The target is an anti-sigma factor antagonist from Planctomycetota, possibly a single domain of it.

Target sequence: MVVLELSGDIDLHRSVDLRSSLLETLGEQPAVTVINMREVGFMDSSGLATLVEAMQLSRRYGGQLKLVGISRRVRSIFEISRLDKIFQIYDNEAEALSG

Starting nanobody, numbered sequentially along the chain: QVQLVESGGGLVQAGGSLRLSCAASGSISNVIGKGWYRQAPGKQRELVATIFKDGTKQYADSVKGRFTISRDNAKNTVYLQMNSLKPEDTAVYYCRHRLLEEDELYDYWGQGTQVTVSS

Modelled complex:
């Protein structure tokens, strides 16, 4: 299991490098990947698409991708896109590990 | 070519702290990730922490909350602050840089620094 701590705004420019870090992490095929978004203040559709790709890659090798610490502002982007139902979202890392 | 030099290891009592440094020299363009791995006697080398180009930080579960990775890009140096050390943290700690050069990935490793945590 590994924990990724994201921080700052996730826009189009940032999403390119975020995608690279996610691909490197998932290439090791961890059984559980926890993405901590507590320090993420904003995310646009490019960031959301990057997370969807990461979730799909995790599922291909039988892994789980869990999100924690999503702010209300960022959660609304998931809800508008109707993706809040397909991600495993928890308040913190302890809950993600127990769920 | 990249050369990595670790420093800051040593002997410390359980509950104590150490700060590891890894200075990089040589051609260090296009680093996609840098960080720390460790190897205890009789065990395989394992991830401790990585900091990626975009500032995303990766931690093994066993060190999350106790260890903090950071970097100083101006000095080409990556740090590992190790707090609340336990005897099971005893290992040789290796600095690792992963570079993308001419569309190929290269891993560079330091020589390692010993960390010993006594009970």
């Amino acid at each position: 299991m590994v924990v990724l701590e994201l921080s700052g705004d996730i826009d189009l420019h940032r999403s390119v490098d975020l995608r690279s870090s996610l691909l490197e992490t998932l290439g090791e095929q961890p059984a559980v990947t926890v993405i901590n978004m507590r320090e993420v203040g904003f995310m646009d559709s490019s960031g959301l698409a990057t997370l969807v790709e990461a979730m799909q890659l995790s599922r291909r090798y039988g892994g789980q991708l869990k999100l924690v610490g999503i702010s209300r502002r960022v959660r609304s982007i998931f809800e508008i896109s109707r993706l809040d139902k397909i991600f495993q979202i928890y308040d913190n890392e302890a809950e993600a590990l127990s769920g | 070519q990249v050369q990595l030099v670790e420093s800051g290891g040593g002997l410390v009592q359980a509950g104590g702290s150490l700060r590891l440094s890894c200075a990089a020299s040589g051609s260090i363009s296009n680093v996609i990730g840098k960080g720390w791995y460790r190897q205890a006697p009789g065990k395989q080398r394992e991830l401790v922490a990585t900091i990626f180009k975009d500032g995303t930080k990766q931690y093994a579960d066993s060190v999350k909350g106790r260890f903090t990775i950071s970097r100083d890009n101006a000095k080409n140096t990556v740090y590992l602050q190790m707090n609340s050390l336990k005897p099971e943290d005893t290992a040789v700690y290796y600095c690792r840089h992963r570079l993308l050069e001419e569309d190929e990935l290269y891993d560079y490793w330091g020589q390692g620094t010993q960390v010993t945590v006594s009970s």

All structures and binding outcomes here are predictions from modeled complexes, not measurements.

What happens when the binder's CDR2 takes the swap K57→W?

The variant ranks far worse. K57 pairs backbone to backbone with target E5, in a strand, whereas with tryptophan the model cannot place the binder reliably. The bulky ring may disturb that pairing.

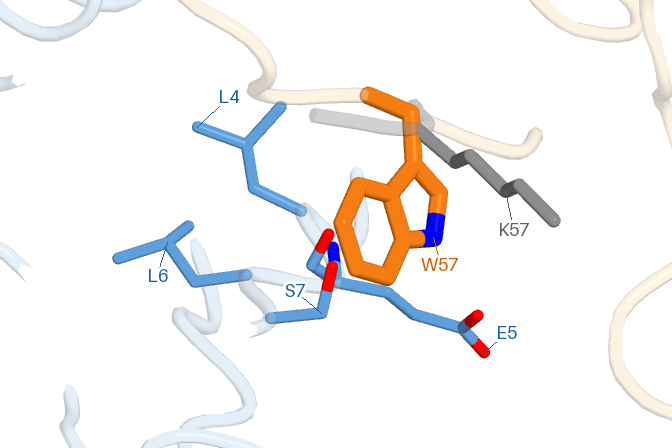
K57→W overlaid on the parent's pose near target L4, E5, L6 and S7, with the old side chain gray, the new one orange and target residues blue. These views use one predicted model apiece and draw its polar contacts as dashes; the text goes by what most predictions agree on, which may be fewer bonds.

How does K53→R, also in CDR2, fare?

It is predicted to be harmless but no help, so the parent stays. The lysine rests against target D17, while arginine forms a salt bridge with it, and binder T56 gains contact with target L6. The new charge pair may be too exposed to water to add much.

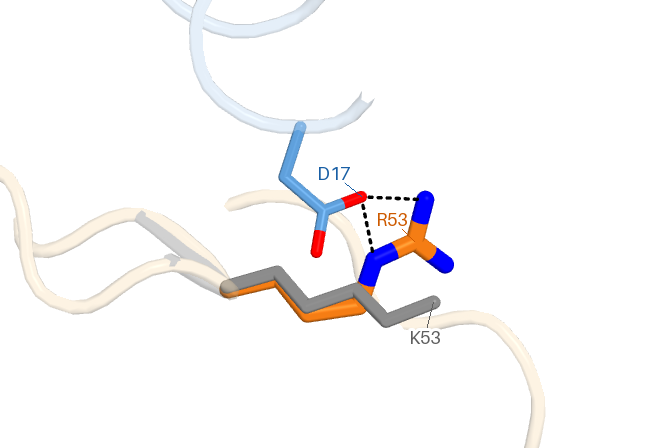
K53→R beside target D17.

What does F52→Q do in the same loop?

It is predicted to be very harmful. F52 lies against S21 and E24 on a target helix, and with glutamine no dependable binding pose emerges. A flexible, polar side chain probably cannot replace the ring's broad surface.

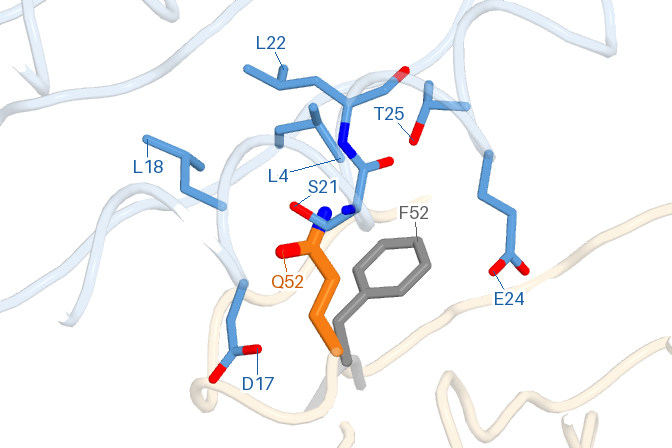
F52→Q overlaid on the parent's pose, with target residues including L4, S21, E24 and T25.

How does Q58→L, further along CDR2, compare with the parent?

It outperforms it in silico and becomes the new parent. Glutamine touches target L4 and hydrogen-bonds to T25. Leucine gives up that bond but nestles against V2, L4 and T25, while binder T56 picks up target L6. This largely nonpolar patch seems to reward the hydrophobic fit more than the hydrogen bond.

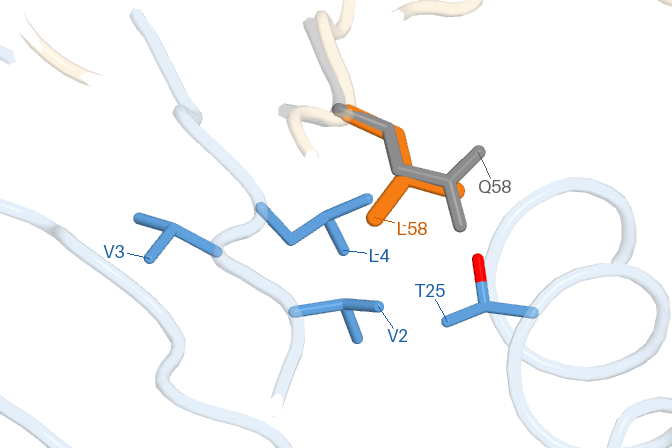
Q58→L among target V2, V3, L4 and T25.

With L58 in place, what comes of Y59→K in CDR2?

Computed binding goes down. Both residues make a backbone hydrogen bond with target V3, and lysine replaces the tyrosine's packing on E5 with a salt bridge. Binder F52 gains target L4, but binder K64 loses its contacts with V3 and E5, salt bridge included. One lysine may simply be taking over from another, at the cost of the ring's packing.

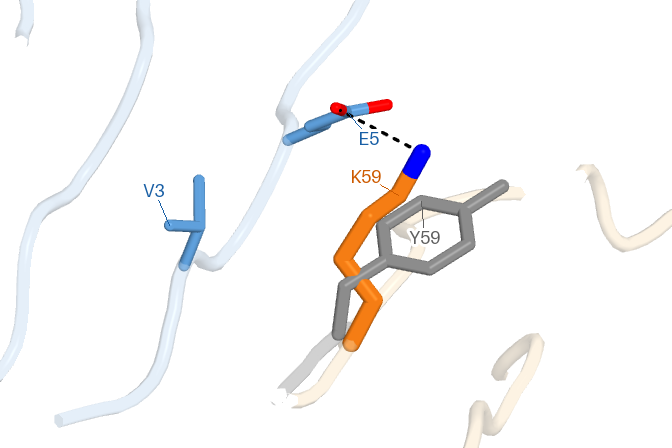
Y59→K next to target V3 and E5.

What is the effect of K57→L?

The variant ranks far below the parent. The backbone bond to target E5 survives, so the contacts do not explain the drop. Leucine and tryptophan both remove a positive charge near that glutamate, which might contribute to both results.

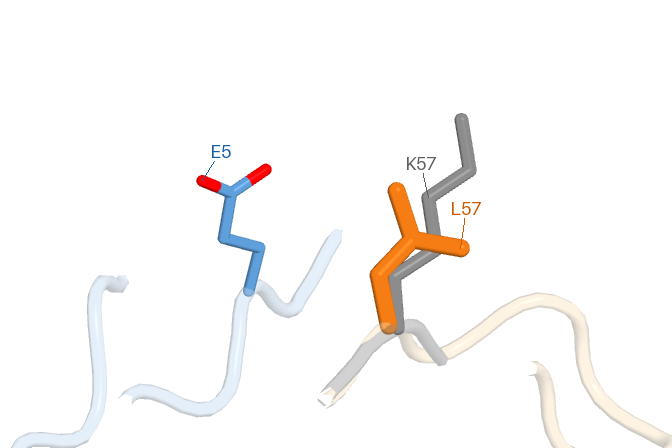
K57→L beside target E5.

Where does Y59→R rank?

It ranks better, and the parent now carries Q58→L + Y59→R. Arginine keeps the backbone bond to target V3, packs against that valine, and forms salt bridges with both E5 and E93. Binder F52 gains target L4, and framework Y37 gains packing and a hydrogen bond with target E28. K64 again lets go of V3 and E5, but arginine's reach to a second glutamate, which K59 lacks, plausibly outweighs that loss.

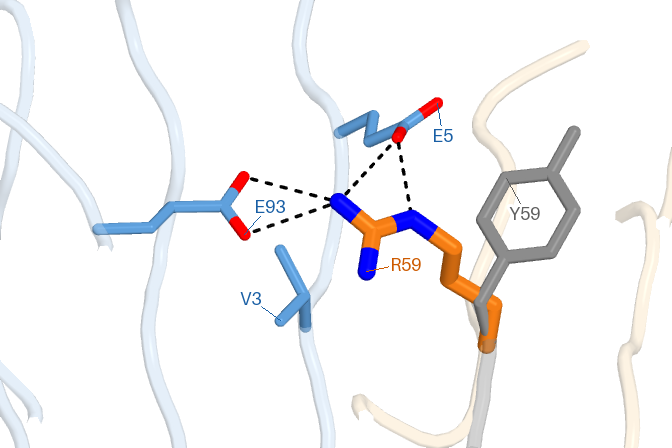
Y59→R with target V3, E5 and E93.

How does the complex respond to D54→N in CDR2?

The swap is predicted to destabilize it greatly. D54 forms a salt bridge with target R14 while sitting against the similarly charged D17. Asparagine still touches D17 and removes the charge clash, but loses the bridge. The attraction to R14 apparently matters more than the repulsion.

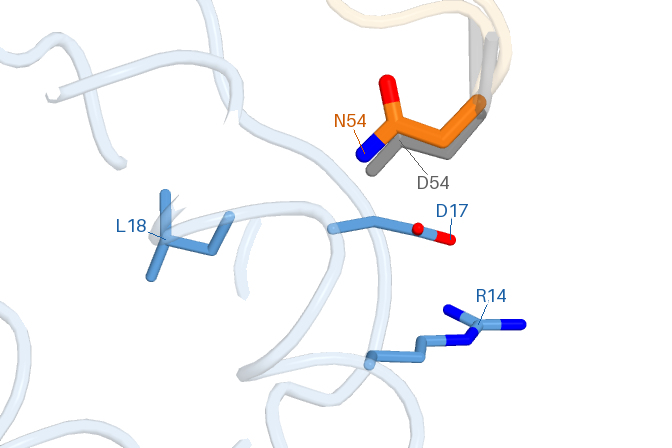
D54→N near target R14, D17 and L18.

What follows from L58→M?

Computed binding falls sharply. Methionine touches the same target residues, V2, L4 and T25. Elsewhere, binder Y37 stops packing against target E28, and binder D54 no longer crowds target D17. These shifts hardly explain so large a drop, though branched leucine may fit more snugly than a flexible chain.

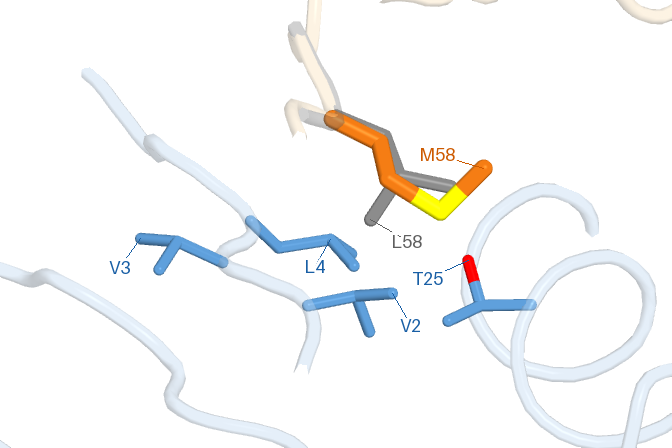
L58→M among target V2, V3, L4 and T25.

In CDR3, what does R98→D do?

It is predicted to be severely harmful. R98 leans on target E24 and forms a salt bridge with it, whereas the aspartate variant yields no trustworthy pose. Reversing the charge likely turns attraction into repulsion.

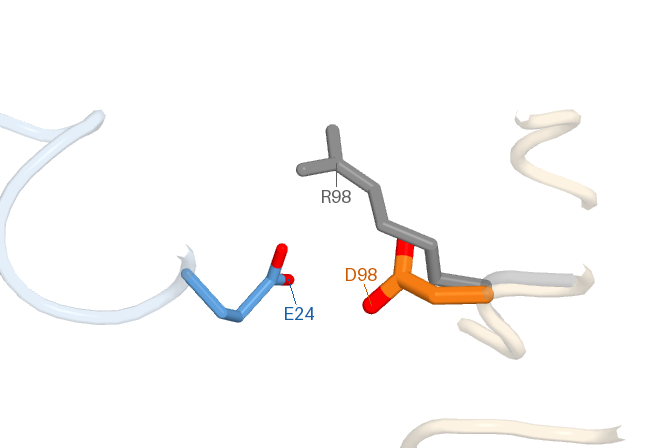
R98→D overlaid on the parent's pose beside target E24.

How does F52→T perform?

It underperforms badly in silico. In this parent, F52 spans target L4, S21 and E24, but threonine reaches only S21. A new salt bridge from binder R98 to target E28 does not make up the difference. As with glutamine, the missing ring is the likely cause.

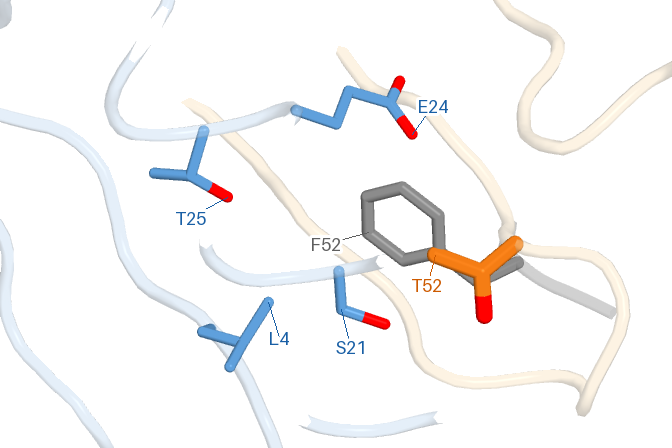
F52→T with target L4, S21, E24 and T25.

What is the result of R59→I?

The variant ranks much worse. Isoleucine keeps the backbone bond to target V3 and touches E5, but the salt bridges to E5 and E93 vanish. Binder Y37 and D61 also stop packing against target E28 and L97, respectively. Binder K64 returns to V3 and E5, yet seems unable to stand in for the arginine.

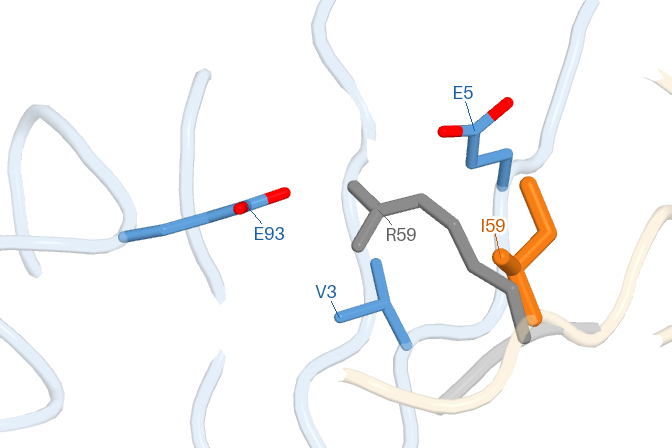
R59→I near target V3, E5 and E93.

What about R96→Y, in CDR3?

Computed binding goes down. R96 forms a salt bridge with target E24, while tyrosine finds no lasting contact. Binder R59 gains packing against target E5, but binder Y37 loses its hold on target E28. This acidic face of the target appears to favor a positive charge over an aromatic ring.

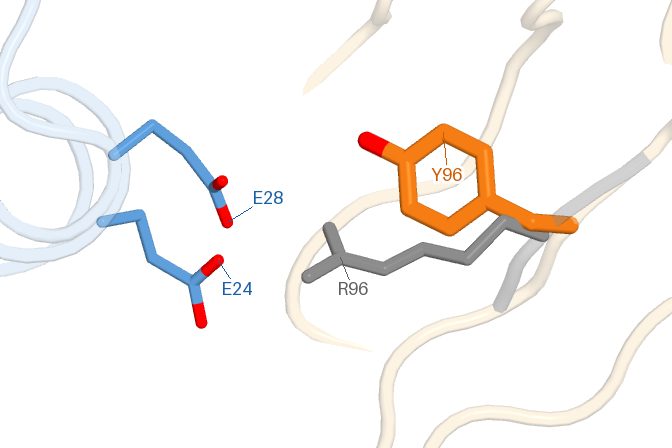
R96→Y near target E24 and E28.

How does R59→M compare with the parent?

It is predicted to destabilize the complex considerably. Methionine retains only the backbone bond to target V3. Both salt bridges disappear, and binder Y37 releases target E28. Binder D61 no longer sits near the negative charge of target E93, but that does not compensate. Length without arginine's charged tip seems insufficient.

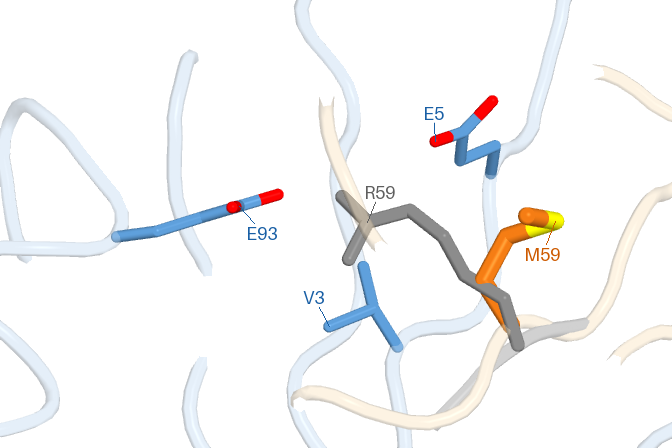
R59→M near target V3, E5 and E93.

What does F52→Q do now that the parent has L58 and R59?

Once more it ranks far worse. This time there is a pose to inspect: glutamine touches target S21 alone, giving up L4 and E24, and binder D61 loses target L97. The match with threonine suggests that the ring's value lies in spanning the target's strand and helix.

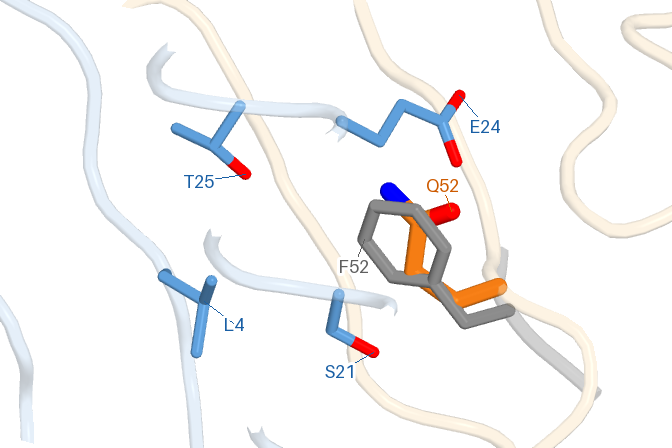
F52→Q with target L4, S21, E24 and T25.

In CDR1, what comes of G33→S?

It is predicted to be helpful and is carried forward. Glycine has no stable contact with the target, whereas serine hydrogen-bonds to E24. The small hydroxyl probably gives that glutamate another partner without crowding binder R96 and R98, which keep their salt bridges.

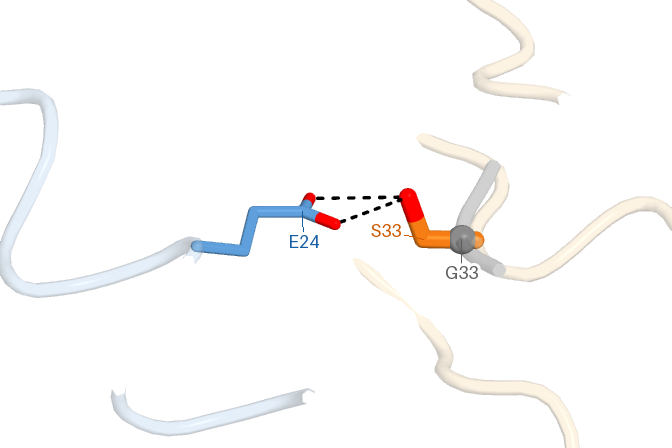
G33→S beside target E24.

The best design overall carries G33→S + Q58→L + Y59→R. It ranks far above the starting nanobody, and its interface is modeled with confidence.

Final sequence: QVQLVESGGGLVQAGGSLRLSCAASGSISNVISKGWYRQAPGKQRELVATIFKDGTKLRADSVKGRFTISRDNAKNTVYLQMNSLKPEDTAVYYCRHRLLEEDELYDYWGQGTQVTVSS

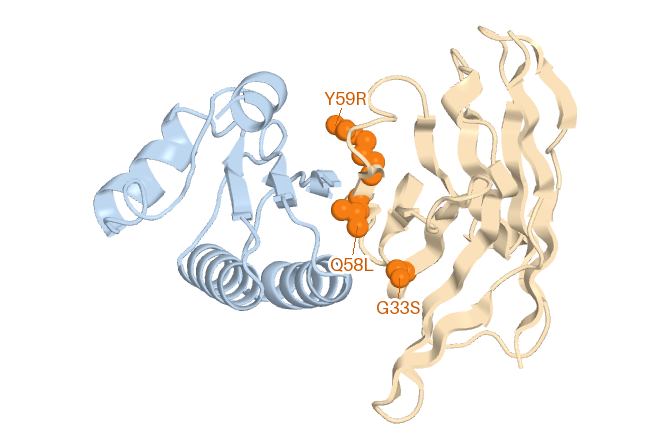
The whole final complex, with the target pale blue, the binder pale orange and the side chains that differ from the start as orange spheres.

For this target, the predictions favor a binder whose CDR2 pairs with the target strand, through backbone bonds from position 57 to E5 and from 59 to V3. Beside that pairing, they favor leucine at 58 against target V2, L4 and T25, and phenylalanine at 52 across L4, S21 and E24.

Around this core, they favor complementary charges and hydrogen bonds: arginine at 59 for target E5 and E93, aspartate at 54 for R14, and arginines at 96 and 98 plus serine at 33 for E24. Lysine is preferred at 57, for reasons the contacts leave open, while 53 accepts lysine or arginine.

The changes predicted to weaken binding, and so to be avoided, are smaller polar residues at 52, methionine at 58, lysine at 59, and neutralizing or reversing the charge at 54, 57, 59, 96 or 98.